Mutating a nanobody against a halobacterial endoribonuclease L-PSP

The nanobody covers a patch of strands and neighboring loops on its target, endoribonuclease L-PSP from Halobacteria. The strands present aromatic, aliphatic and polar side chains, while the loops mix acidic residues with hydrophobic ones.

Target sequence: MEANSVSESQLDRASESSRKQRDGTEFIGGYGKKTGDSDLLFIEGQLPEEGDRIASDASPQRQLDLCLQNLETELKRQGKEMSDVLQLTMYLAEMDAYERVNDTYEQYFDETYPARTTVGVCDLLGDATVTVDAVVAIE

Starting nanobody: DVQLVESGGGLVQPGGSLRLSCAASESLYFFSVMAWYRQGPGEQRELVAVINFVGIAAYADSVKGRFTISRDNAKNMVYLLMSNLRPEDTAVYYCNRNIGGPWGQGTQVTVSS

Predicted starting complex, target first:
Amino acid sequence: MEANSVSESQLDRASESSRKQRDGTEFIGGYGKKTGDSDLLFIEGQLPEEGDRIASDASPQRQLDLCLQNLETELKRQGKEMSDVLQLTMYLAEMDAYERVNDTYEQYFDETYPARTTVGVCDLLGDATVTVDAVVAIE
Amino acid sequence: DVQLVESGGGLVQPGGSLRLSCAASESLYFFSVMAWYRQGPGEQRELVAVINFVGIAAYADSVKGRFTISRDNAKNMVYLLMSNLRPEDTAVYYCNRNIGGPWGQGTQVTVSS
């Protein structure tokens, strides 16, 4: 069905589908293959949201915790788990938070870590200090 | 409050090429997974290609090998290079985040013999 990550209800109208039917690729938006052996699911950048608000005034550690909880929730909606993540990009608005967030990050991954890229940026949506996105294999 | 400006569409013959460009009114918009979509006459909007900030990309089967998505993070631009165009590629093309959001006006691509 759809291979690409489309975690929002708006993309249901773009491509649809995953409602309950399925054809292996229909839950999401786009798809394609990065390699020849599996399709990739792209999970959109997760903001540090709690309820309807971005917790931009929380510590970077708390913001990452929220981002990873939101990522895990979205993965479960897609029938996936944190262990299925192949690559994670972490965005930090302040690089001096790098070491402070590592302990939180490690709590979400036990023995198998995805490839991780950490990017320092000037600013993030909603004045967040931390966001994450992920690429997940679909086989 | 975010406005997306797609450009680069036009009329081409089958087999031709076009390069589409996408800019947002706010540069922060491009720190996420970006995508190109298209909507043909009477059809639903469909995802064509997707790219994350570090350049990992994927494509719909119907365009693999013919289209290339790319981004220039320094300029806050996303591009779609379309080659070997076919009449069924005729559509209005839109860029947006992978999860959608406000849509721009799009750019019309018409492939006609």
């Amino acid at each position: 069905m759809e291979a690409n990550s489309v975690s929002e209800s708006q993309l249901d109208r773009a491509s649809e589908s995953s409602r309950k039917q399925r054809d292996g690729t229909e839950f999401i938006g786009g798809y394609g293959k990065k390699t020849g052996d599996s399709d990739l699911l792209f999970i959109e950048g997760q903001l540090p949201e709690e309820g309807d608000r971005i917790a931009s005034d929380a510590s970077p550690q708390r913001q990452l915790d929220l981002c990873l909880q939101n990522l895990e929730t979205e993965l479960k909606r897609q029938g996936k788990e944190m262990s299925d993540v192949l690559q994670l990009t972490m965005y930090l608005a302040e690089m001096d938070a790098y070491e402070r967030v590592n302990d939180t990050y490690e709590q979400y991954f036990d023995e198998t870590y995805p490839a991780r890229t950490t990017v320092g940026v000037c600013d993030l949506l909603g004045d967040a200090t931390v966001t994450v996105d992920a690429v997940v294999a679909i086989e | 409050d975010v406005q997306l400006v797609e450009s680069g569409g036009g009329l081409v013959q089958p087999g031709g090429s076009l390069r589409l460009s996408c800019a947002a009114s706010e540069s922060l918009y491009f720190f996420s997974v970006m995508a190109w979509y298209r909507q043909g006459p009477g059809e639903q909007r469909e995802l064509v290609a997707v790219i994350n900030f570090v350049g990992i990309a994927a494509y719909a089967d119907s365009v693999k090998g013919r289209f290339t998505i790319s981004r220039d993070n320094a300029k806050n631009m996303v591009y779609l290079l379309m080659s070997n165009l076919r009449p069924e590629d005729t559509a209005v093309y839109y860029c947006n985040r992978n999860i959608g959001g406000p849509w721009g006006q799009g750019t019309q691509v018409t492939v006609s013999s």

Residues are numbered sequentially along each chain, not by an antibody scheme. Nothing here is measured: the structures are computed, and every effect on binding is a judgment drawn from a predicted interface.

At the start, the nanobody's V33, V50, N52, I56 and A58 gather around target F42, while its S32, V33 and I99 meet target E44. Each mutant is made from the template, the best design so far, and compared with it.

What happens when S32H and V33I are made together in CDR1?

Result: The pair is predicted to be deleterious. In the template, S32 hydrogen-bonds to target E44, and V33 rests against target F42 and E44, with a backbone hydrogen bond to the latter. The mutant cannot be placed reliably on the target. Larger side chains may crowd this spot, but neither mutation can be blamed individually.

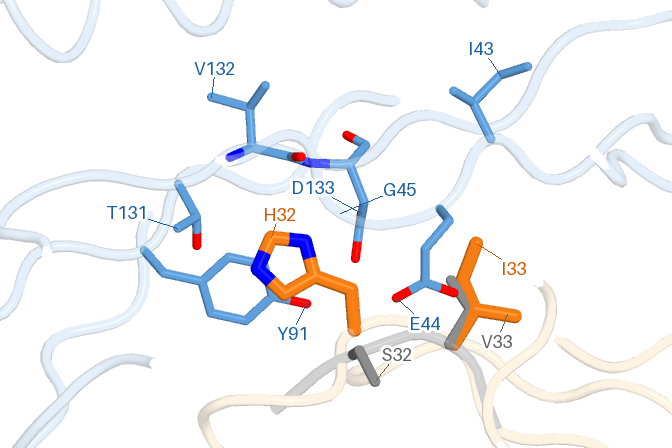
S32H and V33I near target E44, G45, Y91 and D133, with old side chains in gray, new ones in orange and target residues in blue. In every panel, a dashed line is a polar contact in that particular model; the text counts only contacts that most of the models share.

How does the design respond to A57F in CDR2?

Result: The mutation is predicted to be neutral and is not kept. A57 only grazes target F42, and the phenylalanine likewise just brushes target L40 and F42. The nanobody shifts and its F31 reaches target Y91, without a net gain.

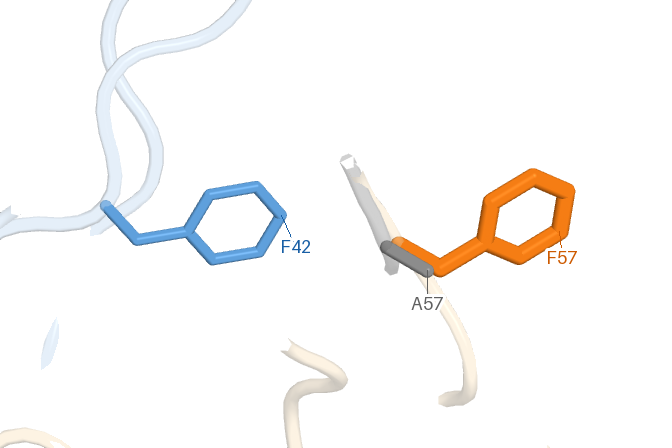
A57F beside target F42.

What does S32L do in CDR1?

Result: Predicted affinity falls. Leucine cannot supply the serine's side-chain hydrogen bond to target E44, which is a plausible cause, although the mutant's placement is too uncertain to show new contacts.

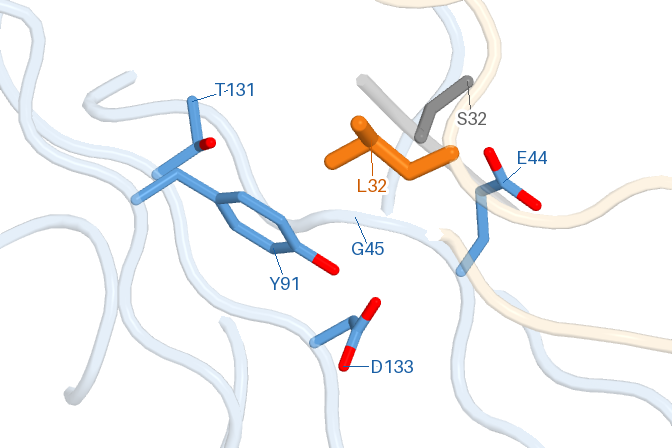
S32L with target E44, G45, Y91 and D133.

What follows from N98D in CDR3?

Result: The modelled interaction gets weaker. N98 hydrogen-bonds to the backbone of target F42, whereas the mutant has no dependable binding geometry. Aspartate is similar in shape, but it lacks the amide donor and probably brings a negative charge close to target E44.

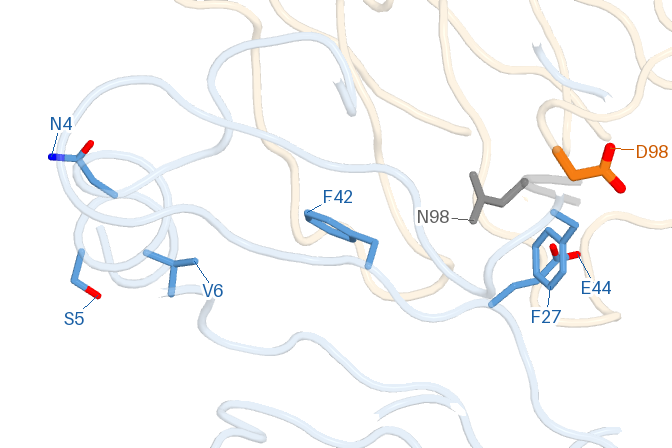
N98D among target F27, F42 and E44.

How does I99R, at the next CDR3 position, fare?

Result: It is computed to be unfavorable. I99 lies against target E44, so an arginine might be expected to form a salt bridge there. Yet no trustworthy arrangement of the complex emerges. A nearby opposite charge does not guarantee a useful pairing.

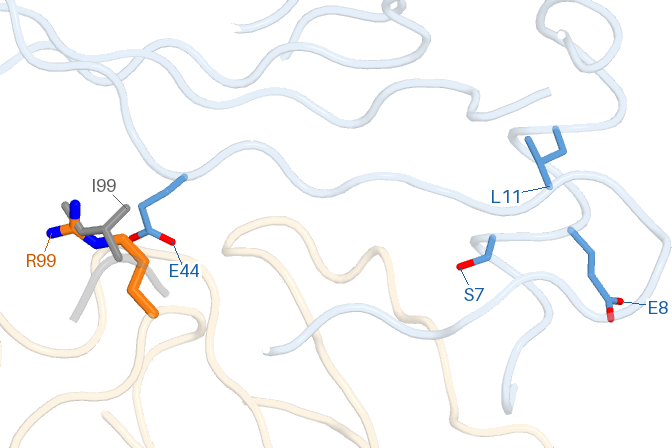
I99R near target E8, L11 and E44.

What is the effect of A57G in CDR2?

Result: Predicted affinity falls sharply. The mutant's position on the target is unresolved, and alanine's faint contact with target F42 hardly explains so large a loss. Since phenylalanine is tolerated here, glycine may act by making the CDR2 backbone too flexible.

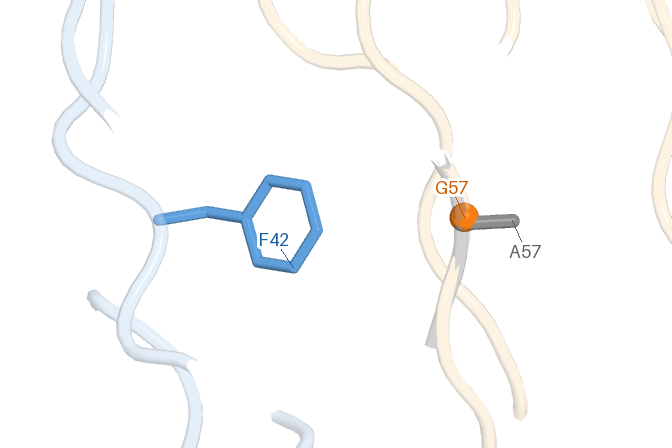
A57G next to target F42.

What does I99K do in CDR3?

Result: It is predicted to be deleterious. Isoleucine's contact with target E44 gives way to a complex that cannot be modelled with confidence. Together with the arginine mutant, this suggests that a branched hydrophobic side chain fits better here than a long, positive one.

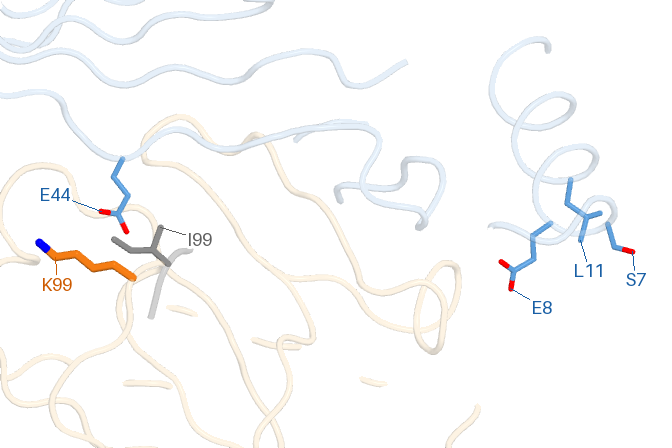
I99K with target E8, L11 and E44.

What happens with N98L in CDR3?

Result: The modelled interaction gets stronger, and this mutant becomes the template. Asparagine's hydrogen bond to the backbone of target F42 is exchanged for leucine's packing against target F42 and E44. The nanobody moves, bringing its F31 onto target Y91. Nonpolar contact beside the target's phenylalanine appears to be worth more than the original hydrogen bond.

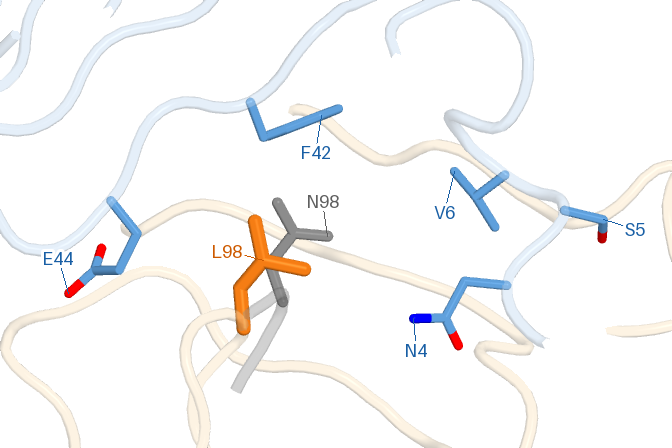
N98L near target V6, F42 and E44.

With L98 in place, how does S32N in CDR1 fare?

Result: Predicted affinity rises, and N32 is carried forward. In the template, S32 now only skims target E44, Y91 and D133. Asparagine hydrogen-bonds to target E44 and the backbone of target G45, probably because its amide reaches farther than a hydroxyl. As the nanobody resettles, its L28 meets target L124, and its L98 and I99 gain backbone hydrogen bonds to target E44.

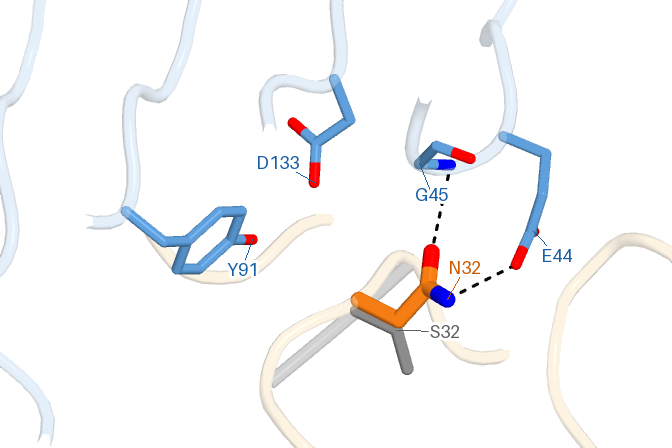
S32N among target E44, G45, Y91 and D133.

What follows from N32L at the same position?

Result: It is computed to be strongly unfavorable. Leucine leans on target Y91 but gives up the hydrogen bonds to target E44 and G45. In the altered pose, nanobody F31 leaves target Y91 and L124, and nanobody I99 loses its backbone hydrogen bond to target E44. Leucine and asparagine are of similar size, so polarity seems to be what counts.

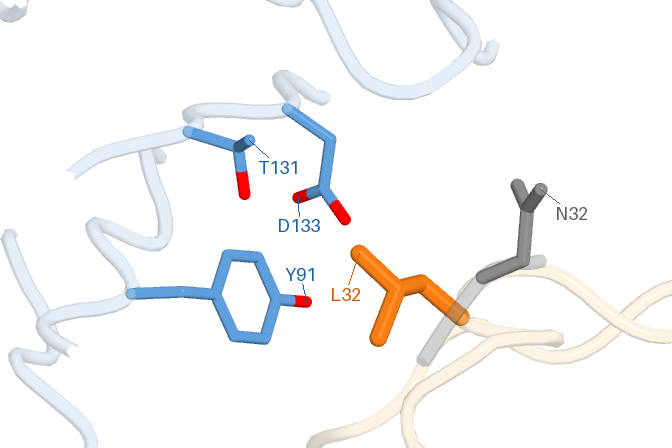
N32L near target Y91, T131 and D133.

How does the design respond to G55Y in CDR2?

Result: The modelled interaction gets much weaker. Neither glycine nor tyrosine keeps a consistent contact with the target. The nanobody nevertheless moves: its L28 and F31 come away from target L124, and its N32 no longer hydrogen-bonds to target E44. The effect appears to be indirect.

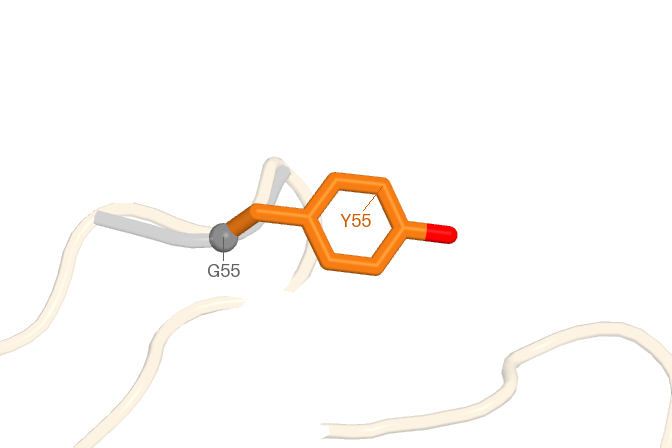
G55Y, with no target residue close enough to be drawn.

And what does G55R do?

Result: Predicted affinity drops steeply. Arginine, like glycine, finds no lasting partner on the target. The pose changes, separating nanobody L28 from target L125 and nanobody F31 from target L124, and breaking the hydrogen bond from N32 to the backbone of target G45. Again a CDR2 mutation disturbs CDR1 contacts.

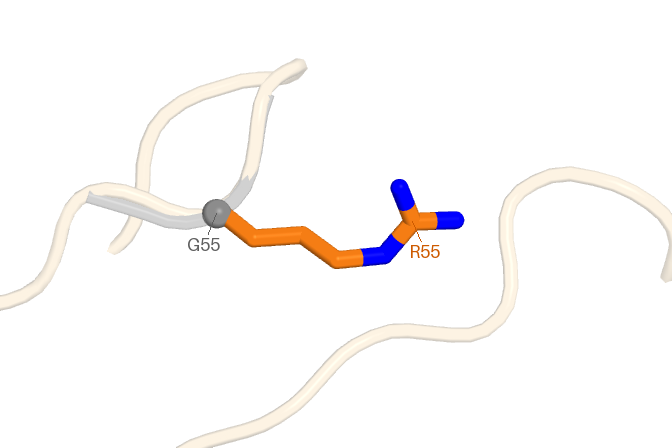
G55R, with no target residue near enough to appear.

What happens when L28Y in CDR1 is combined with G55L in CDR2?

Result: The pair is predicted to be beneficial, and both mutations enter the template. Y28 covers target D123, L124 and L125, as leucine does before it, while L55 makes no persistent target contact. With a shift in pose, nanobody V54 gains contact with target Q87. A tyrosine ring may suit that partly hydrophobic target loop, but neither mutation is tested alone, so neither can take the credit. Glycine is evidently not essential at position 55, though local contacts do not explain why leucine is accepted in this pair.

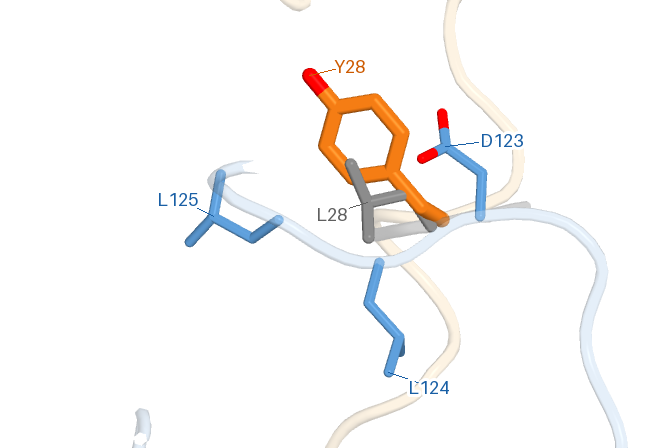
L28Y beside target D123, L124 and L125.

What is the effect of L98D in CDR3?

Result: It is predicted to be highly deleterious. L98 nestles against target L11, F42 and E44 and makes a backbone hydrogen bond to E44, whereas aspartate scarcely reaches that glutamate. The nanobody shifts, and although its F31 gains a backbone hydrogen bond to target Y91, its Y28 leaves target D123 and its N32 loses the hydrogen bonds to target E44 and G45. Lost packing and charge repulsion are likely causes, and repulsion also fits N98D.

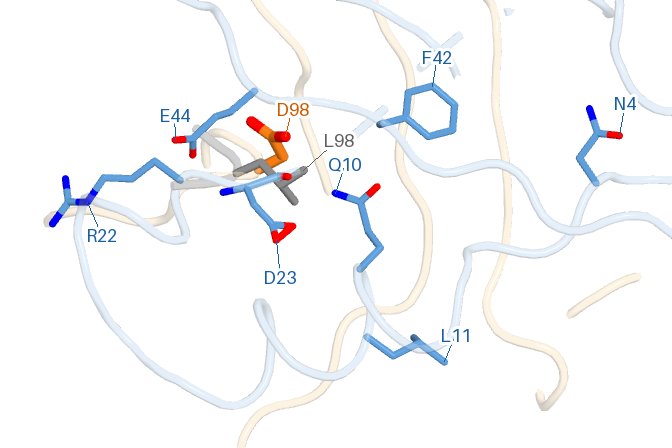
L98D among target L11, R22, F42 and E44.

How does A58H in CDR2 fare?

Result: The modelled interaction gets far weaker. A58 sits against target F42, and with histidine no reliable bound position is found. The ring may be too large for the space that the methyl group fills.

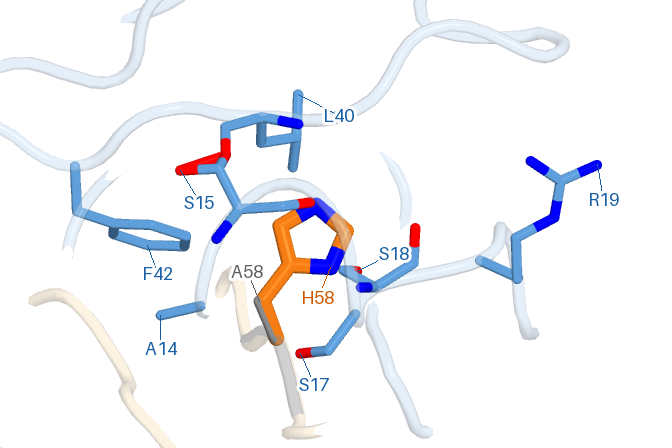
A58H near target S18, R19, L40 and F42.

The best design overall carries L28Y, S32N, G55L and N98L. Its computed interaction is far more favorable than that of the starting nanobody, and its interface is predicted with moderate confidence.

Final nanobody: DVQLVESGGGLVQPGGSLRLSCAASESYYFFNVMAWYRQGPGEQRELVAVINFVLIAAYADSVKGRFTISRDNAKNMVYLLMSNLRPEDTAVYYCNRLIGGPWGQGTQVTVSS

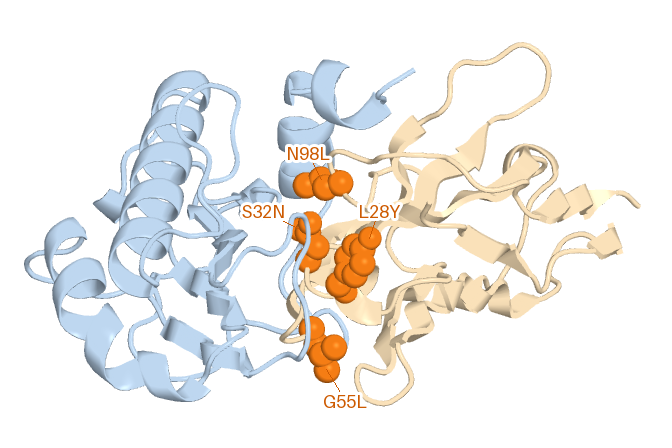
The final complex, with the target in pale blue, the nanobody in pale orange and the side chains that differ from the start as orange spheres.

The predictions favor a binder that surrounds target F42 with mostly hydrophobic side chains, here V33, V50, I56, a small A58 and L98, along with N52, which also hydrogen-bonds to target Q87. At target E44 and G45, they favor an amide at binder position 32, supported by backbone hydrogen bonds from the binder's L98 and I99 and a salt bridge from its R97. Binder aromatics cover the remaining surface: Y28 on target D123 to L125, F31 on target Y91, V121 and L124, and F53 on target Y91 and V119. The clearest evidence is for leucine at 98 and asparagine at 32, since Y28 and L55 are supported only as a pair and many other contact positions are untested.

The predictions argue against aspartate at binder position 98, leucine at 32, arginine or lysine at 99 and histidine at 58. They also disfavor glycine at 57 and tyrosine or arginine at 55, even though those positions make little or no contact with the target.